Biochemist: The target is TsaE, a tRNA threonylcarbamoyladenosine biosynthesis protein from Ferrimicrobium: MKLSVETAGAMFELGHRLGSALQPGDLVLLTGELGAGKTTFTQGVADGLGIQRSVTSPTFVTVKPYLLAGGGELYHVDLYRVDDPDYLYEQGILEELERGAMVVVEWAERSRLLDEYERLLVRIQLEGERRRLEVEATPGWQERLRWLL

The starting minibinder is: SNEIDRIIKDLKVILEELKGDEDYKEAYLDTADAIQALKWEYFILAAQLLLNIKDFFKDKGDKDLEKYFKNAHAIVKQAAKEEKARDNQ

Predicted complex (target, then binder):
């Protein structure tokens, strides 16, 4: 699936639509250049989940957890500076995903451990002042994807 | 556990000391979330919050609070391991 996104507000809104539909154990992978809009998209996702706290890039803090009002969990992970391919496993993030946490990973191409999970992959590409999103889904996601974006 | 209850008590004191200071707003919010996560027994989430708070105080040069949060993180991470073992039985 390919989408053209013209504004930061549109990027946020796409994130919001996804966040409103996330379910326990969902994994969302974000790839794209620095400044492509990954954090704006994730801010939208958090808003759709009902997180009222400001969402900032976790680049200097690799994992940023959020506690949801209803008792659910979101982990916002940024692998940009991570050299250890087993980092997510060693931090317990994959175990939390398996227990029903929702996980959003920026710079996801830096870990092959994520390839073993059902996931939504969002690729954000710069096109001047516009963005292009390419959305791919593993089989467990494909039915849901028709209705989300 | 009694260790988790002591950490919750300590965090409530620390939370009050951070209150209202804009330079410490992120640590304040993370400390509040850590208290709630510990009460709900979300030990992995609490451990990640405590680790981030430790790094915040490391960056501020507060060695006493850095050490406190390092130790609290270790205790909560162990509680997470023990909970996982019980859940698998």
């Amino acid at each position: 699936m390919k989408l053209s996104v013209e504004t930061a507000g549109a990027m946020f809104e796409l994130g919001h639509r996804l966040g409103s539909a996330l379910q326990p154990g969902d994994l969302v992978l974000l790839t794209g250049e620095l400044g492509a809009g990954k954090t704006t998209f994730t801010q939208g996702v958090a808003d759709g989940l009902g997180i009222q706290r400001s969402v900032t890039s976790p680049t200097f803090v690799t994992v940023k957890p959020y506690l949801l009002a209803g008792g659910g969990e979101l982990y916002h992970v940024d692998l940009y500076r991570v050299d250890d391919p087993d980092y997510l496993y060693e931090q317990g993030i994959l175990e939390e995903l398996e227990r029903g946490a929702m996980v959003v990973v920026e710079w996801a191409e830096r870990s092959r451990l994520l390839d073993e999970y059902e996931r939504l992959l969002v690729r954000i590409q710069l096109e001047g002042e516009r963005r292009r999103l390419e959305v791919e889904a593993t089989p467990g996601w494909q039915e849901r994807l028709r209705w989300l974006l | 556990s009694n260790e988790i209850d002591r950490i919750i008590k300590d965090l409530k004191v620390i939370l009050e000391e951070l209150k209202g200071d804009e330079d410490y707003k992120e640590a304040y919010l993370d400390t509040a979330d850590a208290i709630q996560a510990l009460k709900w027994e979300y030990f992995i989430l609490a451990a990640q919050l405590l680790l981030n708070i430790k790094d915040f105080f490391k960056d501020k040069g507060d060695k006493d609070l850095e050490k406190y949060f390092k130790n609290a993180h270790a205790i909560v991470k162990q509680a997470a391991k023990e909970e996982k073992a019980r859940d698998n039985q």

Structural biologist: All structures and mutation effects here are inferred from computational predictions, not measured.

Biochemist: What does L29W/D30W do to the binder?

Structural biologist: Leu29 rests against the target's Arg53, and Asp30 forms a salt bridge with it. The pair is predicted to be very harmful. No reliable binding mode emerges, perhaps because two bulky rings crowd the arginine while a partner charge disappears.

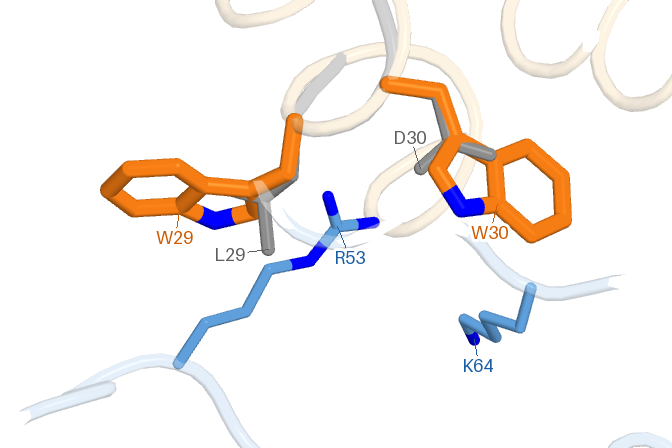
L29W/D30W overlaid on the earlier pose near target Arg53 and Lys64, with old side chains gray, new ones orange and target residues blue. Dashes in these pictures mark polar contacts in a single prediction; the description keeps to bonds found in a majority of the models.

Biochemist: And Y42W, in the binder's loop?

Structural biologist: Tyr42 touches target Leu67, Gly71 and Glu73, and hydrogen-bonds to the Gly71 backbone. This mutation badly underperforms the starting design in silico. The binder's placement becomes uncertain; tryptophan lacks the hydroxyl and may be too wide.

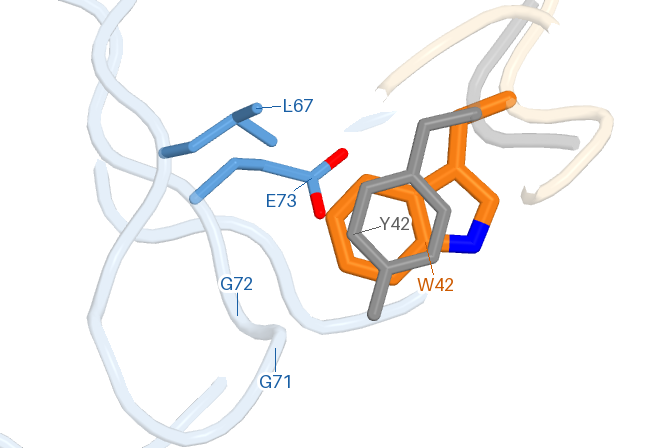
Y42W beside target Leu67, Gly71, Gly72 and Glu73.

Biochemist: What about K84H, in helix 4?

Structural biologist: Lys84 makes a salt bridge with target Glu95. The mutation is predicted to be helpful, so this variant becomes the template for further changes. His84 lies against Glu95 and hydrogen-bonds to it, possibly benefiting from being less flexible. The hydrogen bond from binder Tyr42 also shifts to the target's Gly72 backbone.

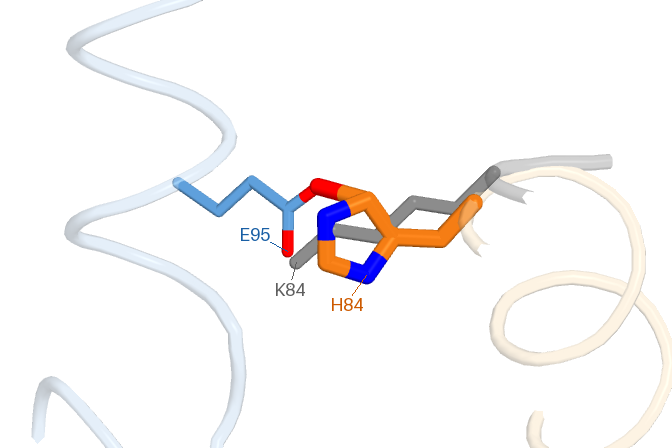
K84H beside target Glu95.

Biochemist: How does Q36A fare?

Structural biologist: Gln36, in helix 2, leans on target Leu67. Alanine underperforms severely in silico. There is no dependable complex to inspect, but the longer side chain may be needed to cover that leucine.

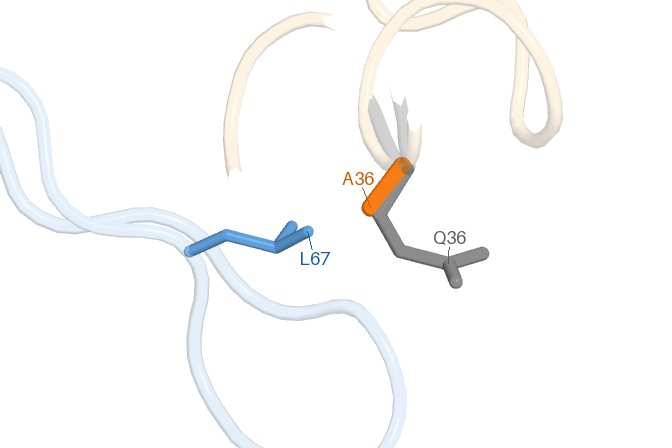
Q36A beside target Leu67.

Biochemist: And N52G/H84F?

Structural biologist: Asn52, in helix 3, touches target Val61 and hydrogen-bonds to the Val63 backbone, while His84 bonds to target Glu95. Together the mutations are predicted to be very harmful, leaving no credible pose. Glycine may loosen the helix, and phenylalanine cannot replace histidine's hydrogen bond; either could be responsible.

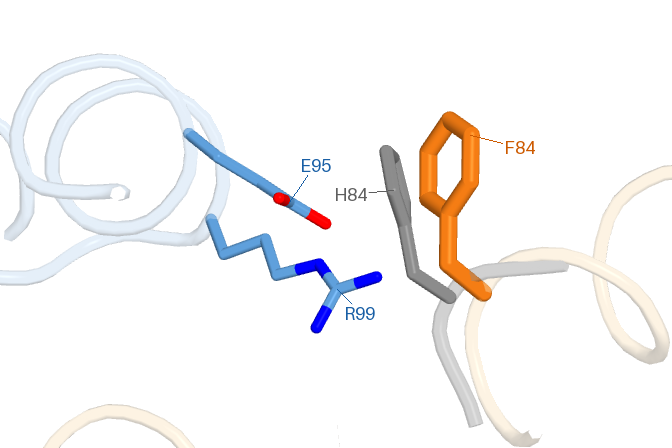
H84F beside target Glu95 and Arg99.

Biochemist: What happens with A37L/Q48Y?

Structural biologist: Ala37 grazes target Leu67; Gln48, in helix 3, meets target Val63 and Pro65 and hydrogen-bonds to Gln91. The variant underperforms in silico. Leu37 now presses on Leu67 and Tyr48 reaches target Tyr75 and Ile93, but binder Leu29, Gln36 and Trp40 lose contacts. The added bulk may displace helix 2.

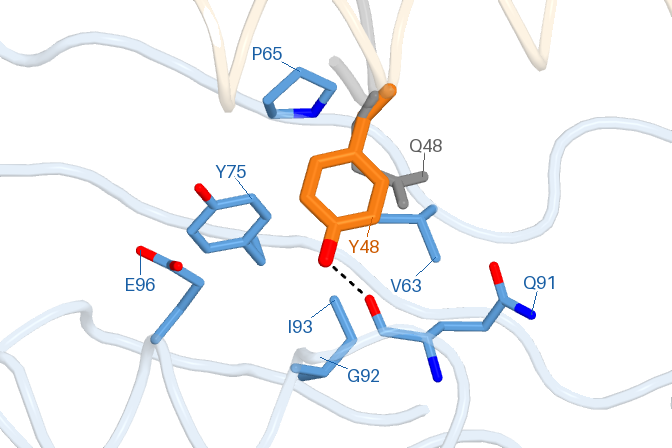
Q48Y among target Val63, Pro65, Tyr75, Gln91 and Ile93.

Biochemist: What does D30E do?

Structural biologist: Asp30 pairs with target Arg53, and lengthening it is predicted to be harmful. Glu30 hardly meets the arginine, suggesting that this salt bridge depends on geometry as well as charge.

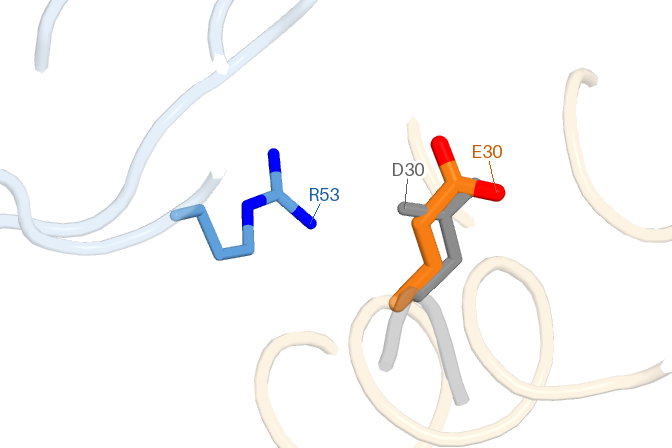
D30E beside target Arg53.

Biochemist: And the round with L45Y/K77L?

Structural biologist: Leu45, in helix 3, sits among target Pro65, Leu67, Glu73 and Tyr75, its backbone hydrogen-bonded to Tyr75. Lys77, in helix 4, only brushes target Glu90 and Gln91. The pair greatly underperforms in silico, with no convincing complex. Tyrosine may overfill the site, though its effect isn't isolated.

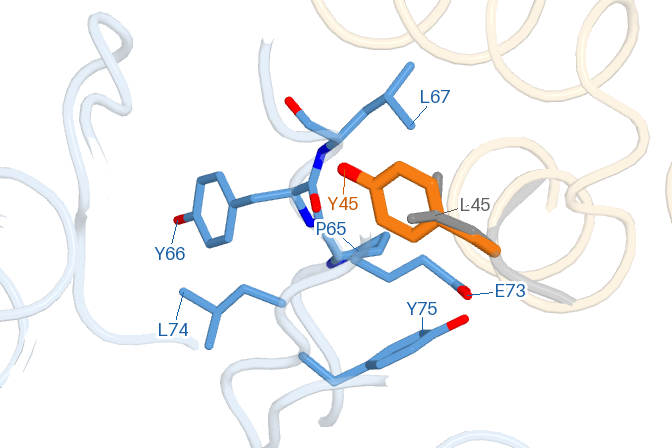
L45Y overlaid on the earlier pose near target Pro65, Leu67, Glu73 and Tyr75.

Biochemist: What about L45I alone?

Structural biologist: It replaces the same leucine against target Pro65 and Tyr75, and is predicted to be very harmful. The binder finds no settled position. Isoleucine branches next to the backbone, which could obstruct a close approach to Tyr75.

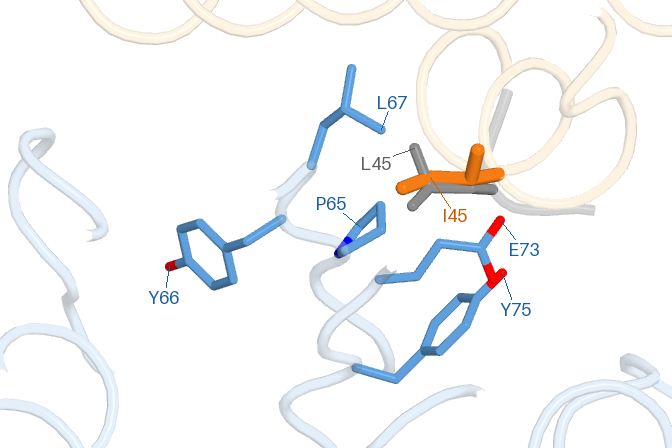
L45I among target Pro65, Leu67, Glu73 and Tyr75.

Biochemist: How about Q48F?

Structural biologist: The template, still carrying only K84H, has Gln48 against target Val63, Pro65 and Gln91. Phenylalanine outperforms it in silico and is kept. The ring gives up the hydrogen bond but retains those neighbors and adds target Tyr75 and Ile93, so this largely hydrophobic patch seems to reward nonpolar coverage.

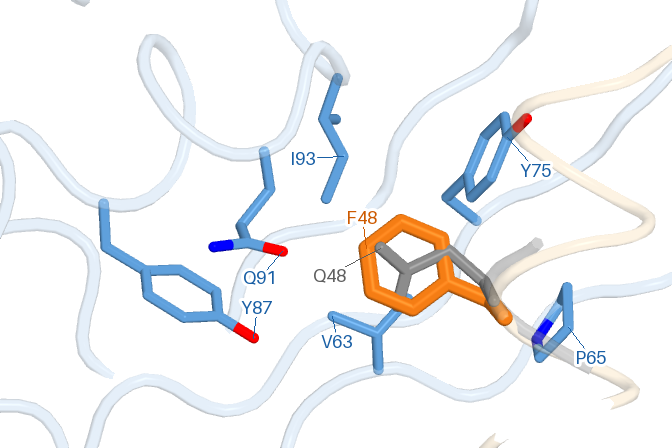
Q48F among target Val63, Pro65, Tyr75, Gln91 and Ile93.

Biochemist: And F48N?

Structural biologist: Phe48 spans that patch, from target Val63 to Ile93. Asparagine is predicted to be harmful. It hydrogen-bonds to the target's Gln91 backbone, which apparently doesn't make up for losing Tyr75 and Ile93.

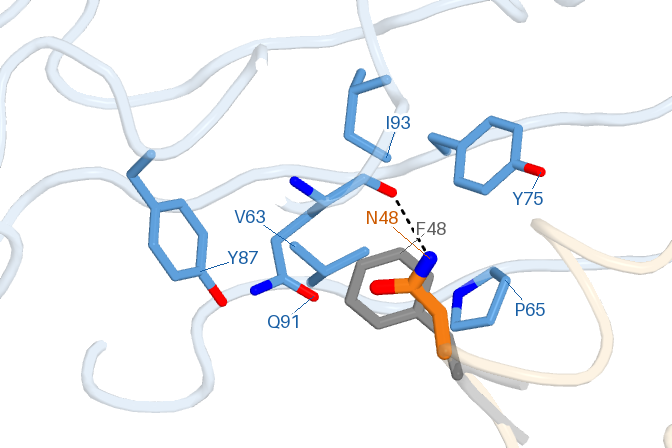
F48N among target Val63, Pro65, Tyr75, Gln91 and Ile93.

Biochemist: What comes of L49F/E83Q?

Structural biologist: Leu49, in helix 3, touches target Pro65; Glu83, in helix 4, forms a salt bridge with target Arg99. The pair is predicted to be helpful and joins the template. Phe49 extends to target Tyr66 and Leu67, while Gln83 still lies against Arg99. Binder Asn88 gains a hydrogen bond to target Glu95, and Asn52 loses its bond to target Val63. Broader packing may explain the gain, but neither mutation is tested alone.

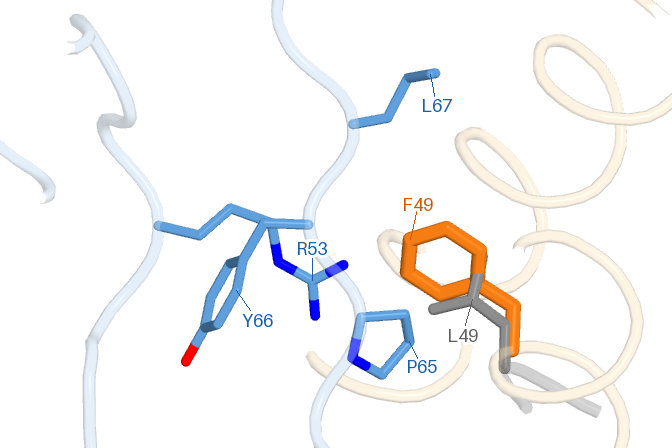
L49F beside target Arg53, Pro65, Tyr66 and Leu67.

Biochemist: And L45A/N52E?

Structural biologist: Leu45 now contacts target Pro65, Tyr66, Leu67, Glu73 and Tyr75, while Asn52 only skims target Val63 and Pro65. This variant outperforms the template in silico and replaces it. Ala45 keeps Pro65 and Tyr75, including the backbone hydrogen bond, and Glu52 makes only glancing contact. Binder Ala37 settles onto target Leu67, though Phe48 leaves Tyr75. Alanine may allow a closer fit, or glutamate may suit the target's nearby Arg53 and Lys64.

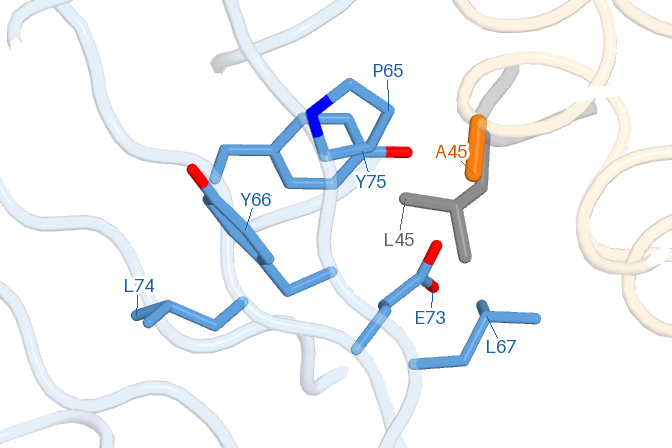
L45A among target Pro65, Leu67, Glu73 and Tyr75.

Biochemist: What does E52K do?

Structural biologist: Glu52 lies at the fringe of target Val61, Val63 and Lys64. Reversing its charge is predicted to be harmful. Lys52 comes close to target Arg53, which probably repels it.

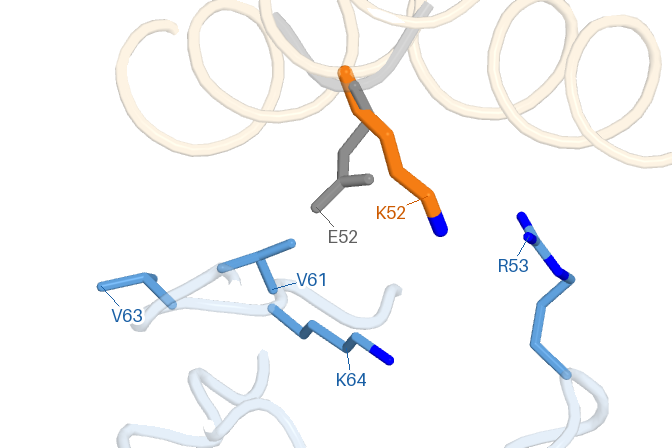
E52K near target Arg53, Val61, Val63 and Lys64.

Biochemist: And the round with E26K/L29M?

Structural biologist: Both positions face target Arg53, Glu26 through a salt bridge and Leu29 through packing. The pair underperforms in silico. Met29 preserves the packing, but Lys26 has no lasting contact, and binder Asp30 loses its salt bridge too. The charge reversal is the likelier cause.

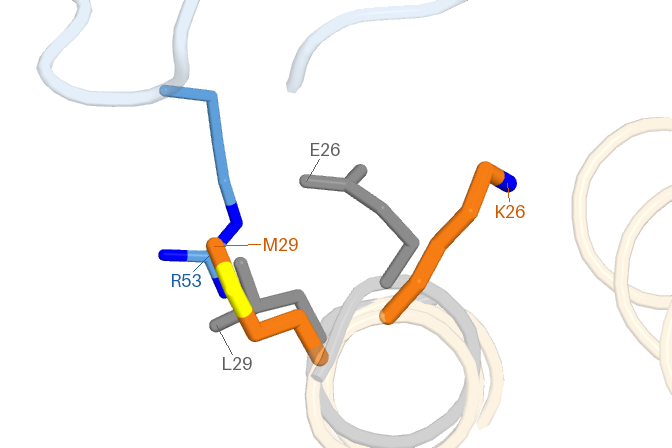
E26K/L29M beside target Arg53.

Biochemist: How does F49I fare?

Structural biologist: Phe49 covers target Pro65 and Leu67. The mutation is predicted to be harmless, performing about equally, so the template stays. Ile49 touches only Pro65, suggesting that the ring's extra reach is dispensable here.

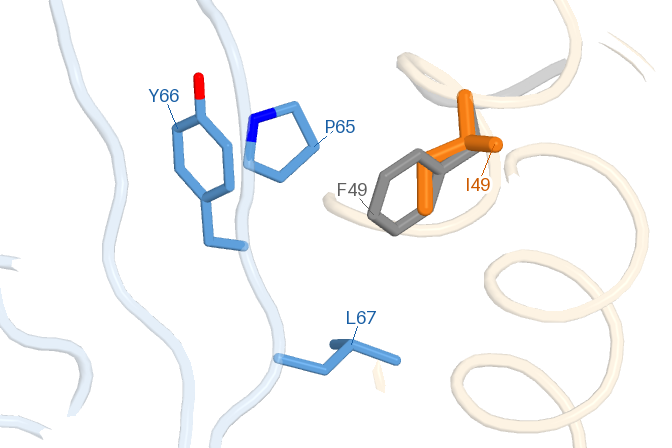
F49I beside target Pro65, Tyr66 and Leu67.

Biochemist: Which design comes out best overall?

Structural biologist: The one carrying L45A/Q48F/L49F/N52E/E83Q/K84H, which far outperforms the start in silico and has a confidently modelled interface: SNEIDRIIKDLKVILEELKGDEDYKEAYLDTADAIQALKWEYFIAAAFFLLEIKDFFKDKGDKDLEKYFKNAHAIVKQAAKEQHARDNQ

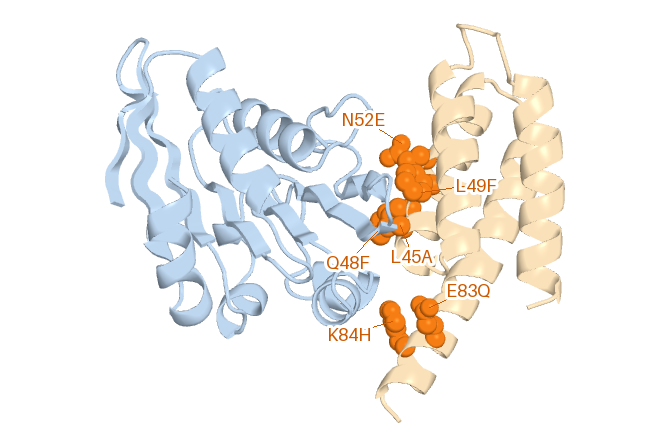
The final complex, with the target pale blue, the binder pale orange and side chains that differ from the start as orange spheres.

Biochemist: So what does this target want from a binder?

Structural biologist: The predictions favor acidic residues around target Arg53, supplied by binder Glu26, Asp30 and Asp33. They favor covering target Leu67 with binder Gln36, Ala37, Trp40 and Tyr42, the tyrosine also bonding to the target's backbone. Around target Pro65, helix 3 does best with a small residue at 45, phenylalanine at 48 and a hydrophobic residue at 49. On helix 4, they favor polar partners: His84 for target Glu95 and Glu96, and Gln83 and Asp87 for target Arg99.

On the binder, they argue against lysine near the target's Arg53, lengthening Asp30, trimming Gln36, tryptophan at 42, isoleucine or probably a large ring at 45, and a small polar residue at 48.